# Designing a minibinder for a universal stress protein

An arginine on one of the target's helices meets charged, aliphatic and aromatic side chains of the starting binder all at once. The target is a universal stress protein from Halobacteria, and the binder is a 69-residue miniprotein.

Target sequence: MYQDVLIPTDGSDGTRRSIEHGLAIAEQFDATVHALSIVPEGPLGTLEAEEATPAAYRAVERVQLEAEAAGVDVVTAVEHGVPHEEILAYIDAHDIEMVVMGTQGRTGIDRVLMGSVTERVVRMSDTPVVTVRLTEDLRIEDADEAERLARDALAAEDHDREAPLSEQPHRTSASWIVPFDLGDERVHVHVDAVSRETRVARPPR

Starting binder: SNEELFVKLEKGSFLDKVLRFLAGLSDDIKISYDPEDPNIIEVSFYKDGDLIASLLFYRYLVEKAKKNN

Here is the predicted structure of the unmutated complex.
Amino acid sequence: MYQDVLIPTDGSDGTRRSIEHGLAIAEQFDATVHALSIVPEGPLGTLEAEEATPAAYRAVERVQLEAEAAGVDVVTAVEHGVPHEEILAYIDAHDIEMVVMGTQGRTGIDRVLMGSVTERVVRMSDTPVVTVRLTEDLRIEDADEAERLARDALAAEDHDREAPLSEQPHRTSASWIVPFDLGDERVHVHVDAVSRETRVARPPR
Amino acid sequence: SNEELFVKLEKGSFLDKVLRFLAGLSDDIKISYDPEDPNIIEVSFYKDGDLIASLLFYRYLVEKAKKNN
Repeated sequence: MYQDVLIPTDGSDGTRRSIEHGLAIAEQFDATVHALSIVPEGPLGTLEAEEATPAAYRAVERVQLEAEAAGVDVVTAVEHGVPHEEILAYIDAHDIEMVVMGTQGRTGIDRVLMGSVTERVVRMSDTPVVTVRLTEDLRIEDADEAERLARDALAAEDHDREAPLSEQPHRTSASWIVPFDLGDERVHVHVDAVSRETRVARPPR
Repeated sequence: SNEELFVKLEKGSFLDKVLRFLAGLSDDIKISYDPEDPNIIEVSFYKDGDLIASLLFYRYLVEKAKKNN
């Protein structure tokens, strides 16, 4: 039985991470990748109708080139219609077993902010979805600002504001992780790069 | 528990294989449920505080795997 993985793409940087993850999964399991781009109809389709179709073909061609470089079998398709309707139709027509797509999202939140398309795919088909969060609207762009906010959070929890860093701060897609050495324990302060909210956590070992 | 969820999936299914693959890349895993439809399960995979990916599926896929044994 062959396995087929669908990667919807619009060619934007926002879909690049989903392409990377989808190709990694396909390579690991010898699955065929389906790269699908949808040219929206109606009000969304009228904005740049002359450019929208060529852009869709370029989007799937990019995935094809990356898949070939990775030794992954690939099928490309461009469809016209309403995105979730065309995705669901494609899943059914090609027996897709998994969808990989990007979402707008934030880290450190219990709730995943799913696009309406992802939610519809999970509910209306028997098909799991792998989502990759996209970084957008960052308000904290450097480590020094993240560290300052993290030290405020330490002080608010009655820890030493001047505790040494155990490692350099690093950024995930939408959060900064600021690790501190409190002596007998390590503590990570998570600083949401969008909201500036902080959370003091102990890392798993 | 995260470990109990892994045990309940049908061993060797594509969903199980992908879930274990993502788990092997990660050092922290979080399970949550869609607040508007608690039958949608989300498993989020992290490495060094970075979200690698989330895997979303409908709860009955776990039950379907049990019936198909």

All structures here are computed models, and all binding outcomes are predictions drawn from them.

The binder's second helix lies against target Ile25, Phe29 and Met98, its third strand pairs with target Val129 and Thr131, and an acidic loop faces that arginine, Arg123. Each trial mutates the incumbent, the best binder so far.

## Trial 1: Valine in place of Leu55

Q: Does valine in place of Leu55 leave predicted affinity intact?

A: Yes, it is intact. The pose shifts, but either side chain at this third-strand position rests on target Val130, so a smaller hydrophobic group seems sufficient. The incumbent stays.

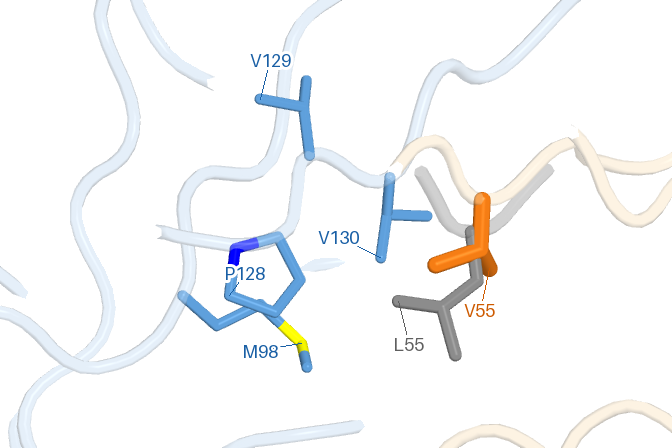
Valine (orange) in place of Leu55 (gray), with target Met98, Pro128, Val129 and Val130 (blue). Throughout, dashed lines are the polar contacts of just the one model drawn; the text follows the consensus of the predictions, so the two can differ.

## Trial 2: Asparagine in place of Lys17, lysine in place of Leu61

Q: Can the variant with Asn17 and Lys61 out-bind the incumbent?

A: No, it is predicted to fall short. Position 17, in the second helix, still touches target Phe29. In the third helix, Leu61 lies against target Pro128, whereas lysine only grazes Asp126. The pose shifts, costing contacts with target Ile25 and a salt bridge to Arg123. Either mutation could be responsible, and neither is kept.

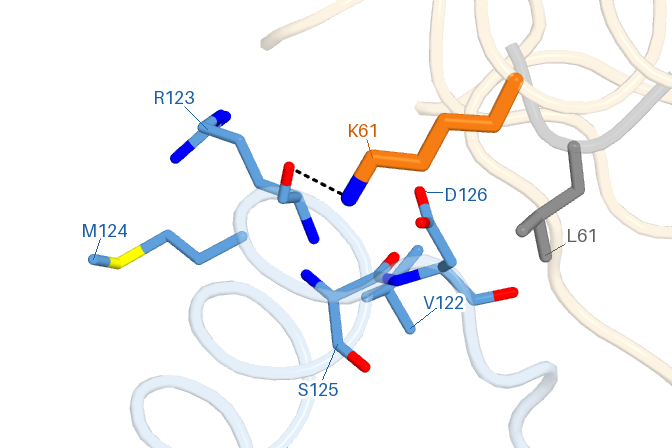
Lysine in place of Leu61, with target residues Val122 through Asp126.

## Trial 3: Histidine in place of Asp34

Q: Could histidine in place of Asp34 weaken the interaction?

A: Unlikely; predicted binding stays similar. The loop aspartate forms a salt bridge with target Arg123 but sits near the like-charged Glu119. Histidine gives up the bridge and leans on that glutamate, so lost attraction may offset relieved repulsion. Asp34 stays.

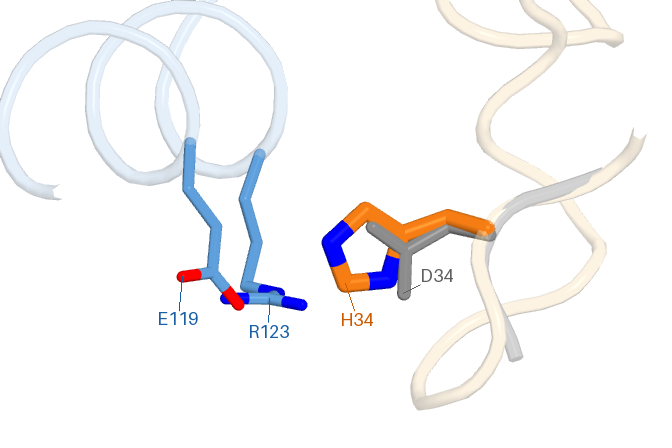
Histidine in place of Asp34, with target Glu119 and Arg123.

## Trial 4: Glutamate in place of Asp37, serine in place of Leu61

Q: Is binding impaired by Glu37 together with Ser61?

A: Yes, predicted binding is severely impaired. In the incumbent, loop residue Asp37 pairs with target Arg123, and Leu61 touches target Pro128. The variant cannot be placed reliably, so its contacts are unknown, and it is dropped. Both polar replacements of Leu61 accompany losses, though neither is tested alone.

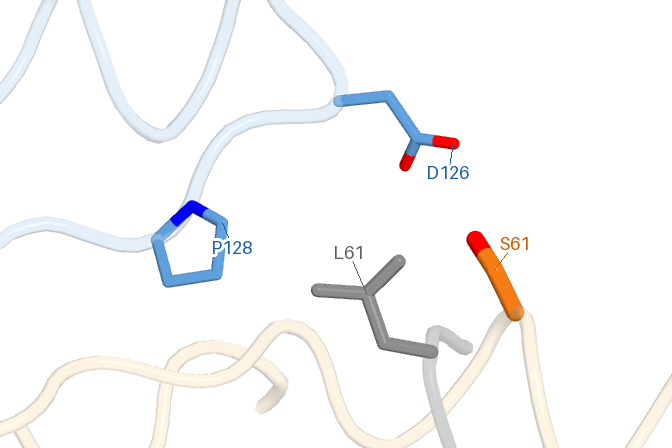
Serine in place of Leu61, overlaid on the incumbent's pose beside target Asp126 and Pro128.

## Trial 5: Isoleucine in place of Leu55, phenylalanine in place of Leu56

Q: Would Ile55 with Phe56 be a gain or a loss for binding?

A: A predicted gain. These third-strand positions keep their contacts, 55 against target Val130 and 56 hydrogen-bonded backbone to backbone with target Val129. The new ring also reaches target Val122 and Thr131, plausibly covering surface that leucine misses. The pose shifts, and binder Glu36 gains a salt bridge to target Arg123. Both mutations carry forward, their separate shares untested here.

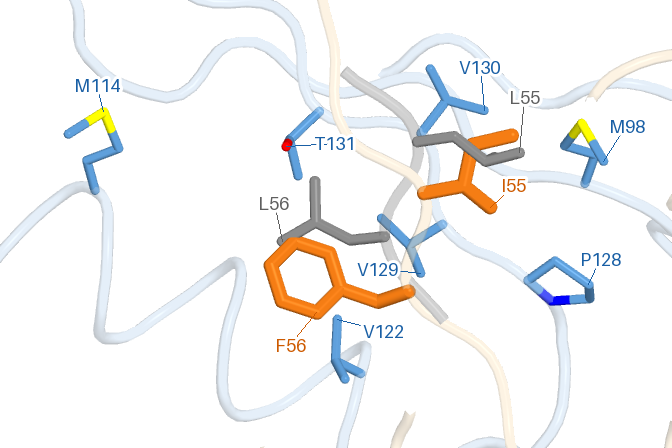
Isoleucine in place of Leu55 and phenylalanine in place of Leu56, with target Val122, Val129, Val130 and Thr131.

## Trial 6: Glycine in place of Leu15

Q: Does glycine in place of Leu15 leave affinity intact?

A: No, predicted affinity drops sharply. Leu15, in the second helix, presses against target Pro128, and the variant has no dependable pose. Glycine removes that side chain and tends to destabilize helices, either of which could explain the loss. Leu15 stays.

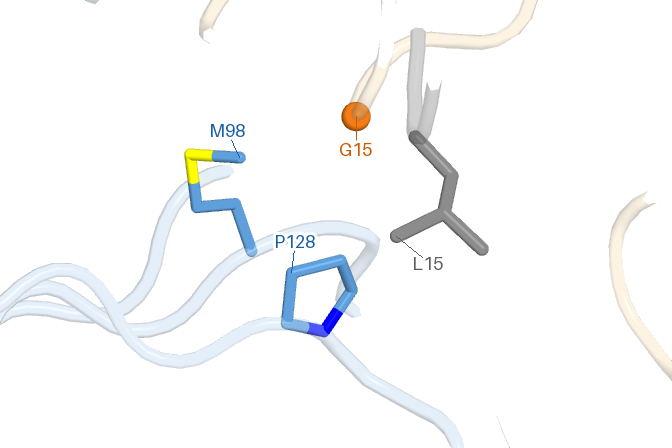
Glycine in place of Leu15, with target Met98 and Pro128.

## Trial 7: Isoleucine in place of Asp48, methionine in place of Ser54

Q: Can the variant with Ile48 and Met54 out-bind the incumbent?

A: No, it is predicted to fall far short. The binder adopts a different pose. Loop position 48, previously without a stable partner, meets target His21, while strand position 54 loses its backbone hydrogen bond to target Thr131. Disturbed strand pairing may be the cost, but neither mutation can be singled out. Both are dropped.

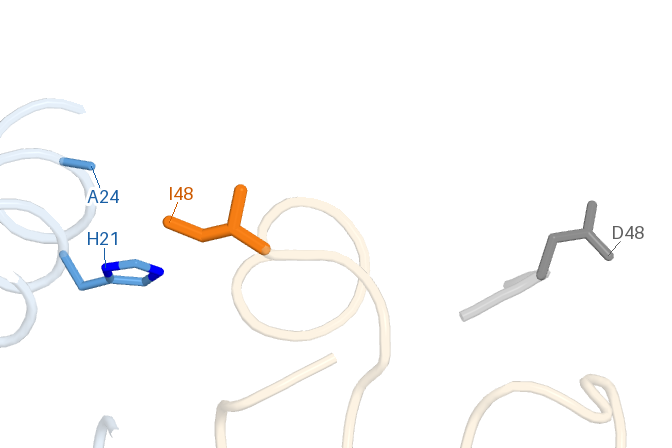
Isoleucine in place of Asp48, with target His21 and Ala24.

## Trial 8: Valine in place of Ile55

Q: Could valine in place of Ile55 weaken the interaction?

A: Unlikely; it is expected to stay similar. Both residues touch target Val130, and Ile55 stays. Valine has now matched both leucine and isoleucine, which points to Phe56 as the likelier source of the gain in trial 5.

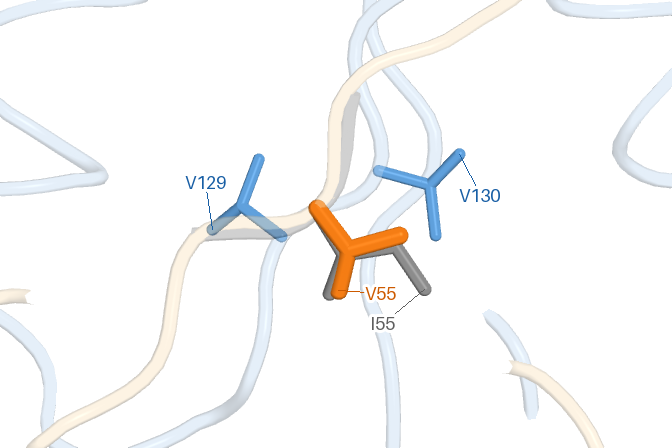
Valine in place of Ile55, with target Val129 and Val130.

## Trial 9: Lysine in place of Ala53

Q: Is binding impaired by lysine in place of Ala53?

A: Yes, modelled binding is greatly impaired. This third-strand alanine just brushes target Val130 and Thr131. Lysine reaches target His21 and hydrogen-bonds to it, but the pose shifts and binder Phe14 and Phe21 leave target Ile25. New contacts with target His170 and Pro204 apparently cannot compensate. The long, charged side chain may not fit the earlier pose, and Ala53 stays.

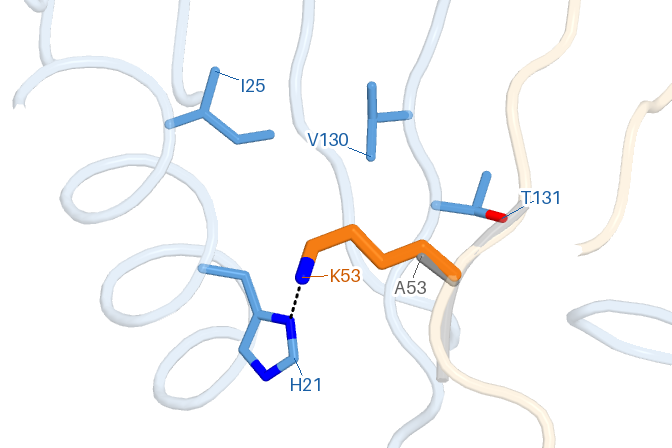
Lysine in place of Ala53, with target His21, Ile25, Val130 and Thr131.

## Trial 10: Phenylalanine in place of Ser54

Q: Would phenylalanine in place of Ser54 be a gain or a loss for binding?

A: A large predicted loss. The backbone bond to target Thr131 survives, and the ring settles against target Thr103 and Thr131, while binder Phe56 loses its Thr131 contact. The rings may compete for room, though the contacts hardly explain so large a drop. Ser54 stays.

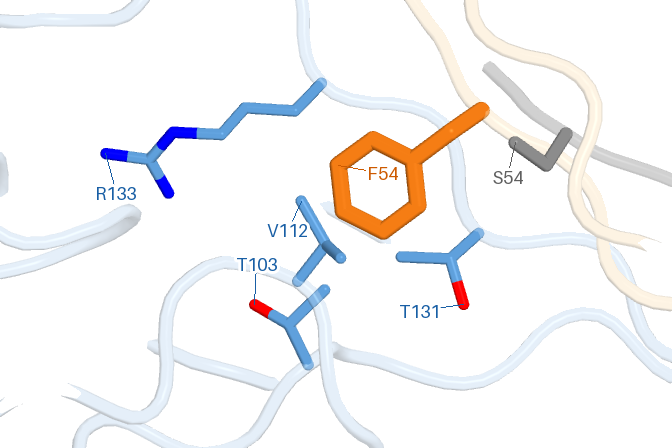
Phenylalanine in place of Ser54, with target Thr103, Val112, Thr131 and Arg133.

## Trial 11: Arginine in place of Tyr58

Q: Does arginine in place of Tyr58 leave affinity unchanged?

A: No, predicted affinity actually increases. The third-strand tyrosine lies against target Asp126 and hydrogen-bonds to the backbone of target Arg123. Arginine does both, adding a bond to the backbone of target Ser125 and a salt bridge with Asp126. Its positive charge and multiple donors probably outweigh the hydrogen bond that binder Tyr60 loses to that aspartate. Arg58 is kept.

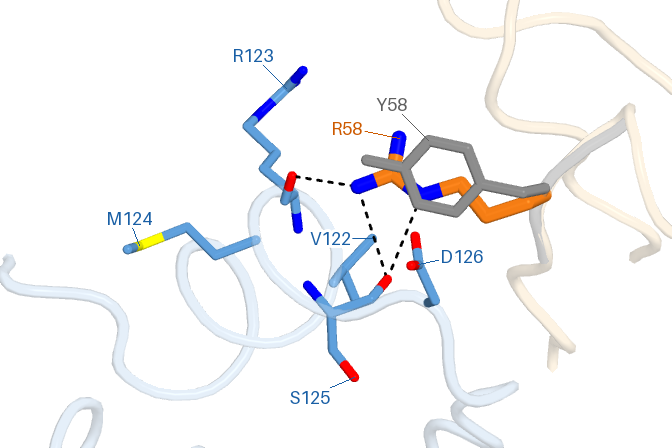
Arginine in place of Tyr58, with target Arg123, Ser125 and Asp126.

## Trial 12: Methionine in place of Lys17, aspartate in place of Glu42

Q: Can the variant with Met17 and Asp42 out-bind the incumbent?

A: No, the prediction is a tie. Methionine touches target Phe29 as lysine does. In the second strand, the shorter aspartate loses Glu42's salt bridge to target Arg106. That bridge may matter little, or the mutations may offset each other. Neither is kept.

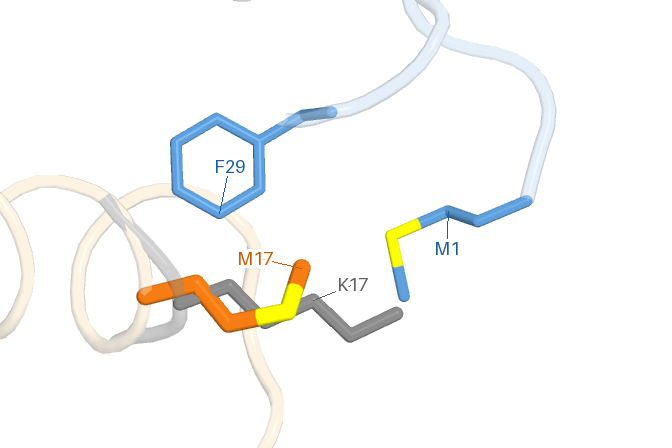
Methionine in place of Lys17, with target Met1 and Phe29.

## Trial 13: Tyrosine in place of Leu22

Q: Could tyrosine in place of Leu22 weaken the interaction?

A: Unlikely; it is predicted to strengthen it. Leu22, in the second helix, makes no consistent contact. Tyrosine reaches target His21, Ile25 and Val130 and hydrogen-bonds to the histidine. A ring with a polar tip seems well suited to this partly hydrophobic patch. Binder Phe14 also regains target Ile25 as Phe21 releases it. Tyr22 is kept.

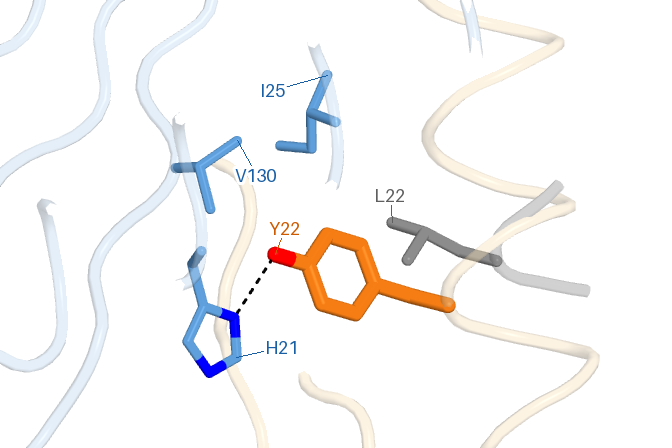
Tyrosine in place of Leu22, with target His21, Ile25 and Val130.

## Trial 14: Lysine in place of Arg59, leucine in place of Val62

Q: Is binding impaired by Lys59 together with Leu62?

A: No, predicted binding is preserved. Neither third-helix position engages the target consistently before or after, which probably explains the tie. The incumbent stays.

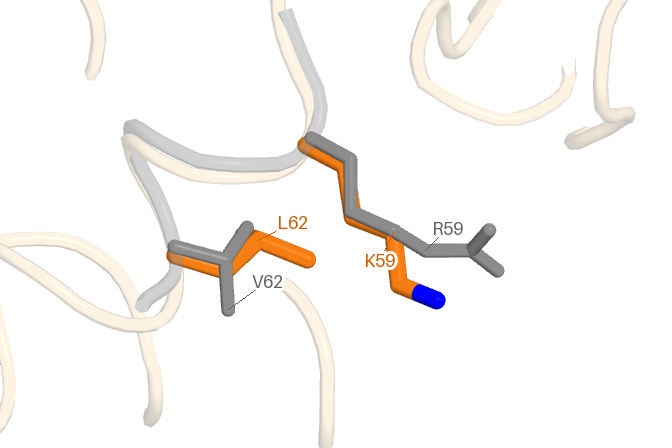
Lysine in place of Arg59 and leucine in place of Val62, with no target residue near enough to show.

## Trial 15: Isoleucine in place of Glu36

Q: Would isoleucine in place of Glu36 be a gain or a loss for binding?

A: Neither, by prediction. This loop position trades a salt bridge with target Arg123 for packing against the same residue, perhaps an even exchange because arginine also has a hydrocarbon stem. Glu36 stays.

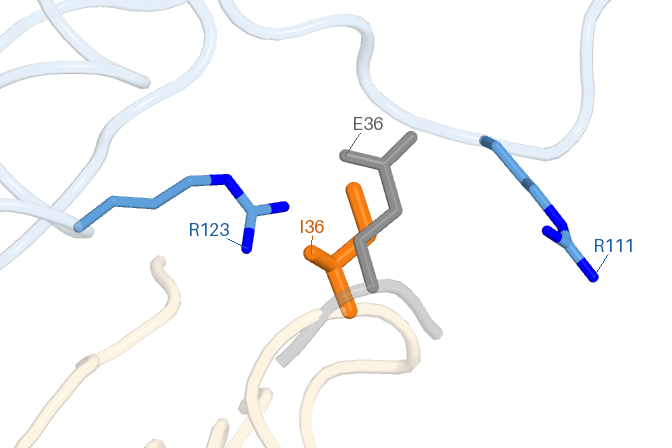
Isoleucine in place of Glu36, with target Arg111 and Arg123.

## Trial 16: Glutamate in place of Asp50, proline in place of Ala53

Q: Do Glu50 and Pro53 leave affinity intact?

A: Yes, computed affinity is intact. In the third strand, Asp50 has no regular partner, whereas glutamate approaches the like-charged target Glu136. Proline sits more fully on target Val130 than alanine does, but binder Tyr22 loses that contact. These effects may cancel, and neither mutation is kept.

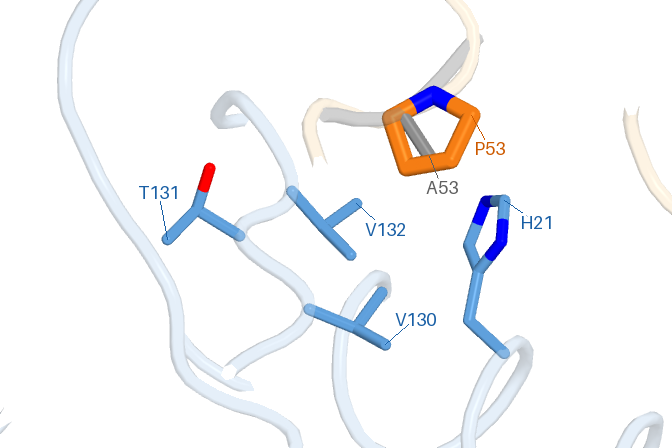
Proline in place of Ala53, with target His21, Val130, Thr131 and Val132.

## What this target wants from a binder

The best design carries Tyr22, Ile55, Phe56 and Arg58. Its interface is confidently modelled, and its predicted binding is far better than the starting binder's.

Final binder: SNEELFVKLEKGSFLDKVLRFYAGLSDDIKISYDPEDPNIIEVSFYKDGDLIASIFFRRYLVEKAKKNN

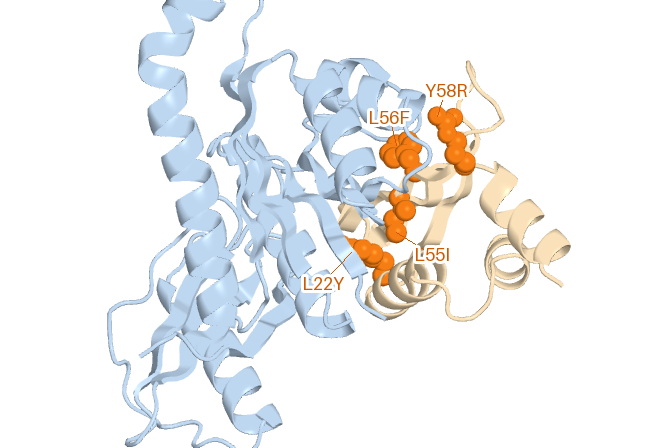
The final complex, with the target pale blue, the binder pale orange and the mutated side chains as orange spheres.

The predictions favor a hydrophobic helix face, with binder Phe14, Val18 and Phe21 around target Phe29, and Leu15 on target Pro128. At binder position 22, they favor an aromatic residue that can hydrogen-bond to target His21.

They also favor a strand paired with target Val129 and Thr131. It does best with compact residues at 53 and 54, an aliphatic one at 55, and probably an aromatic one at 56, where the final ring meets target Met114, Val122 and Thr131. Arginine at 58 complements target Asp126 and the nearby backbone. The loop facing target Arg123 is more forgiving, tolerating the loss of the acid at either 34 or 36.

The predictions disfavor glycine at binder position 15, lysine at 53 and bulk at 54. Polar residues at 61 also look risky, though that evidence comes only from paired mutations.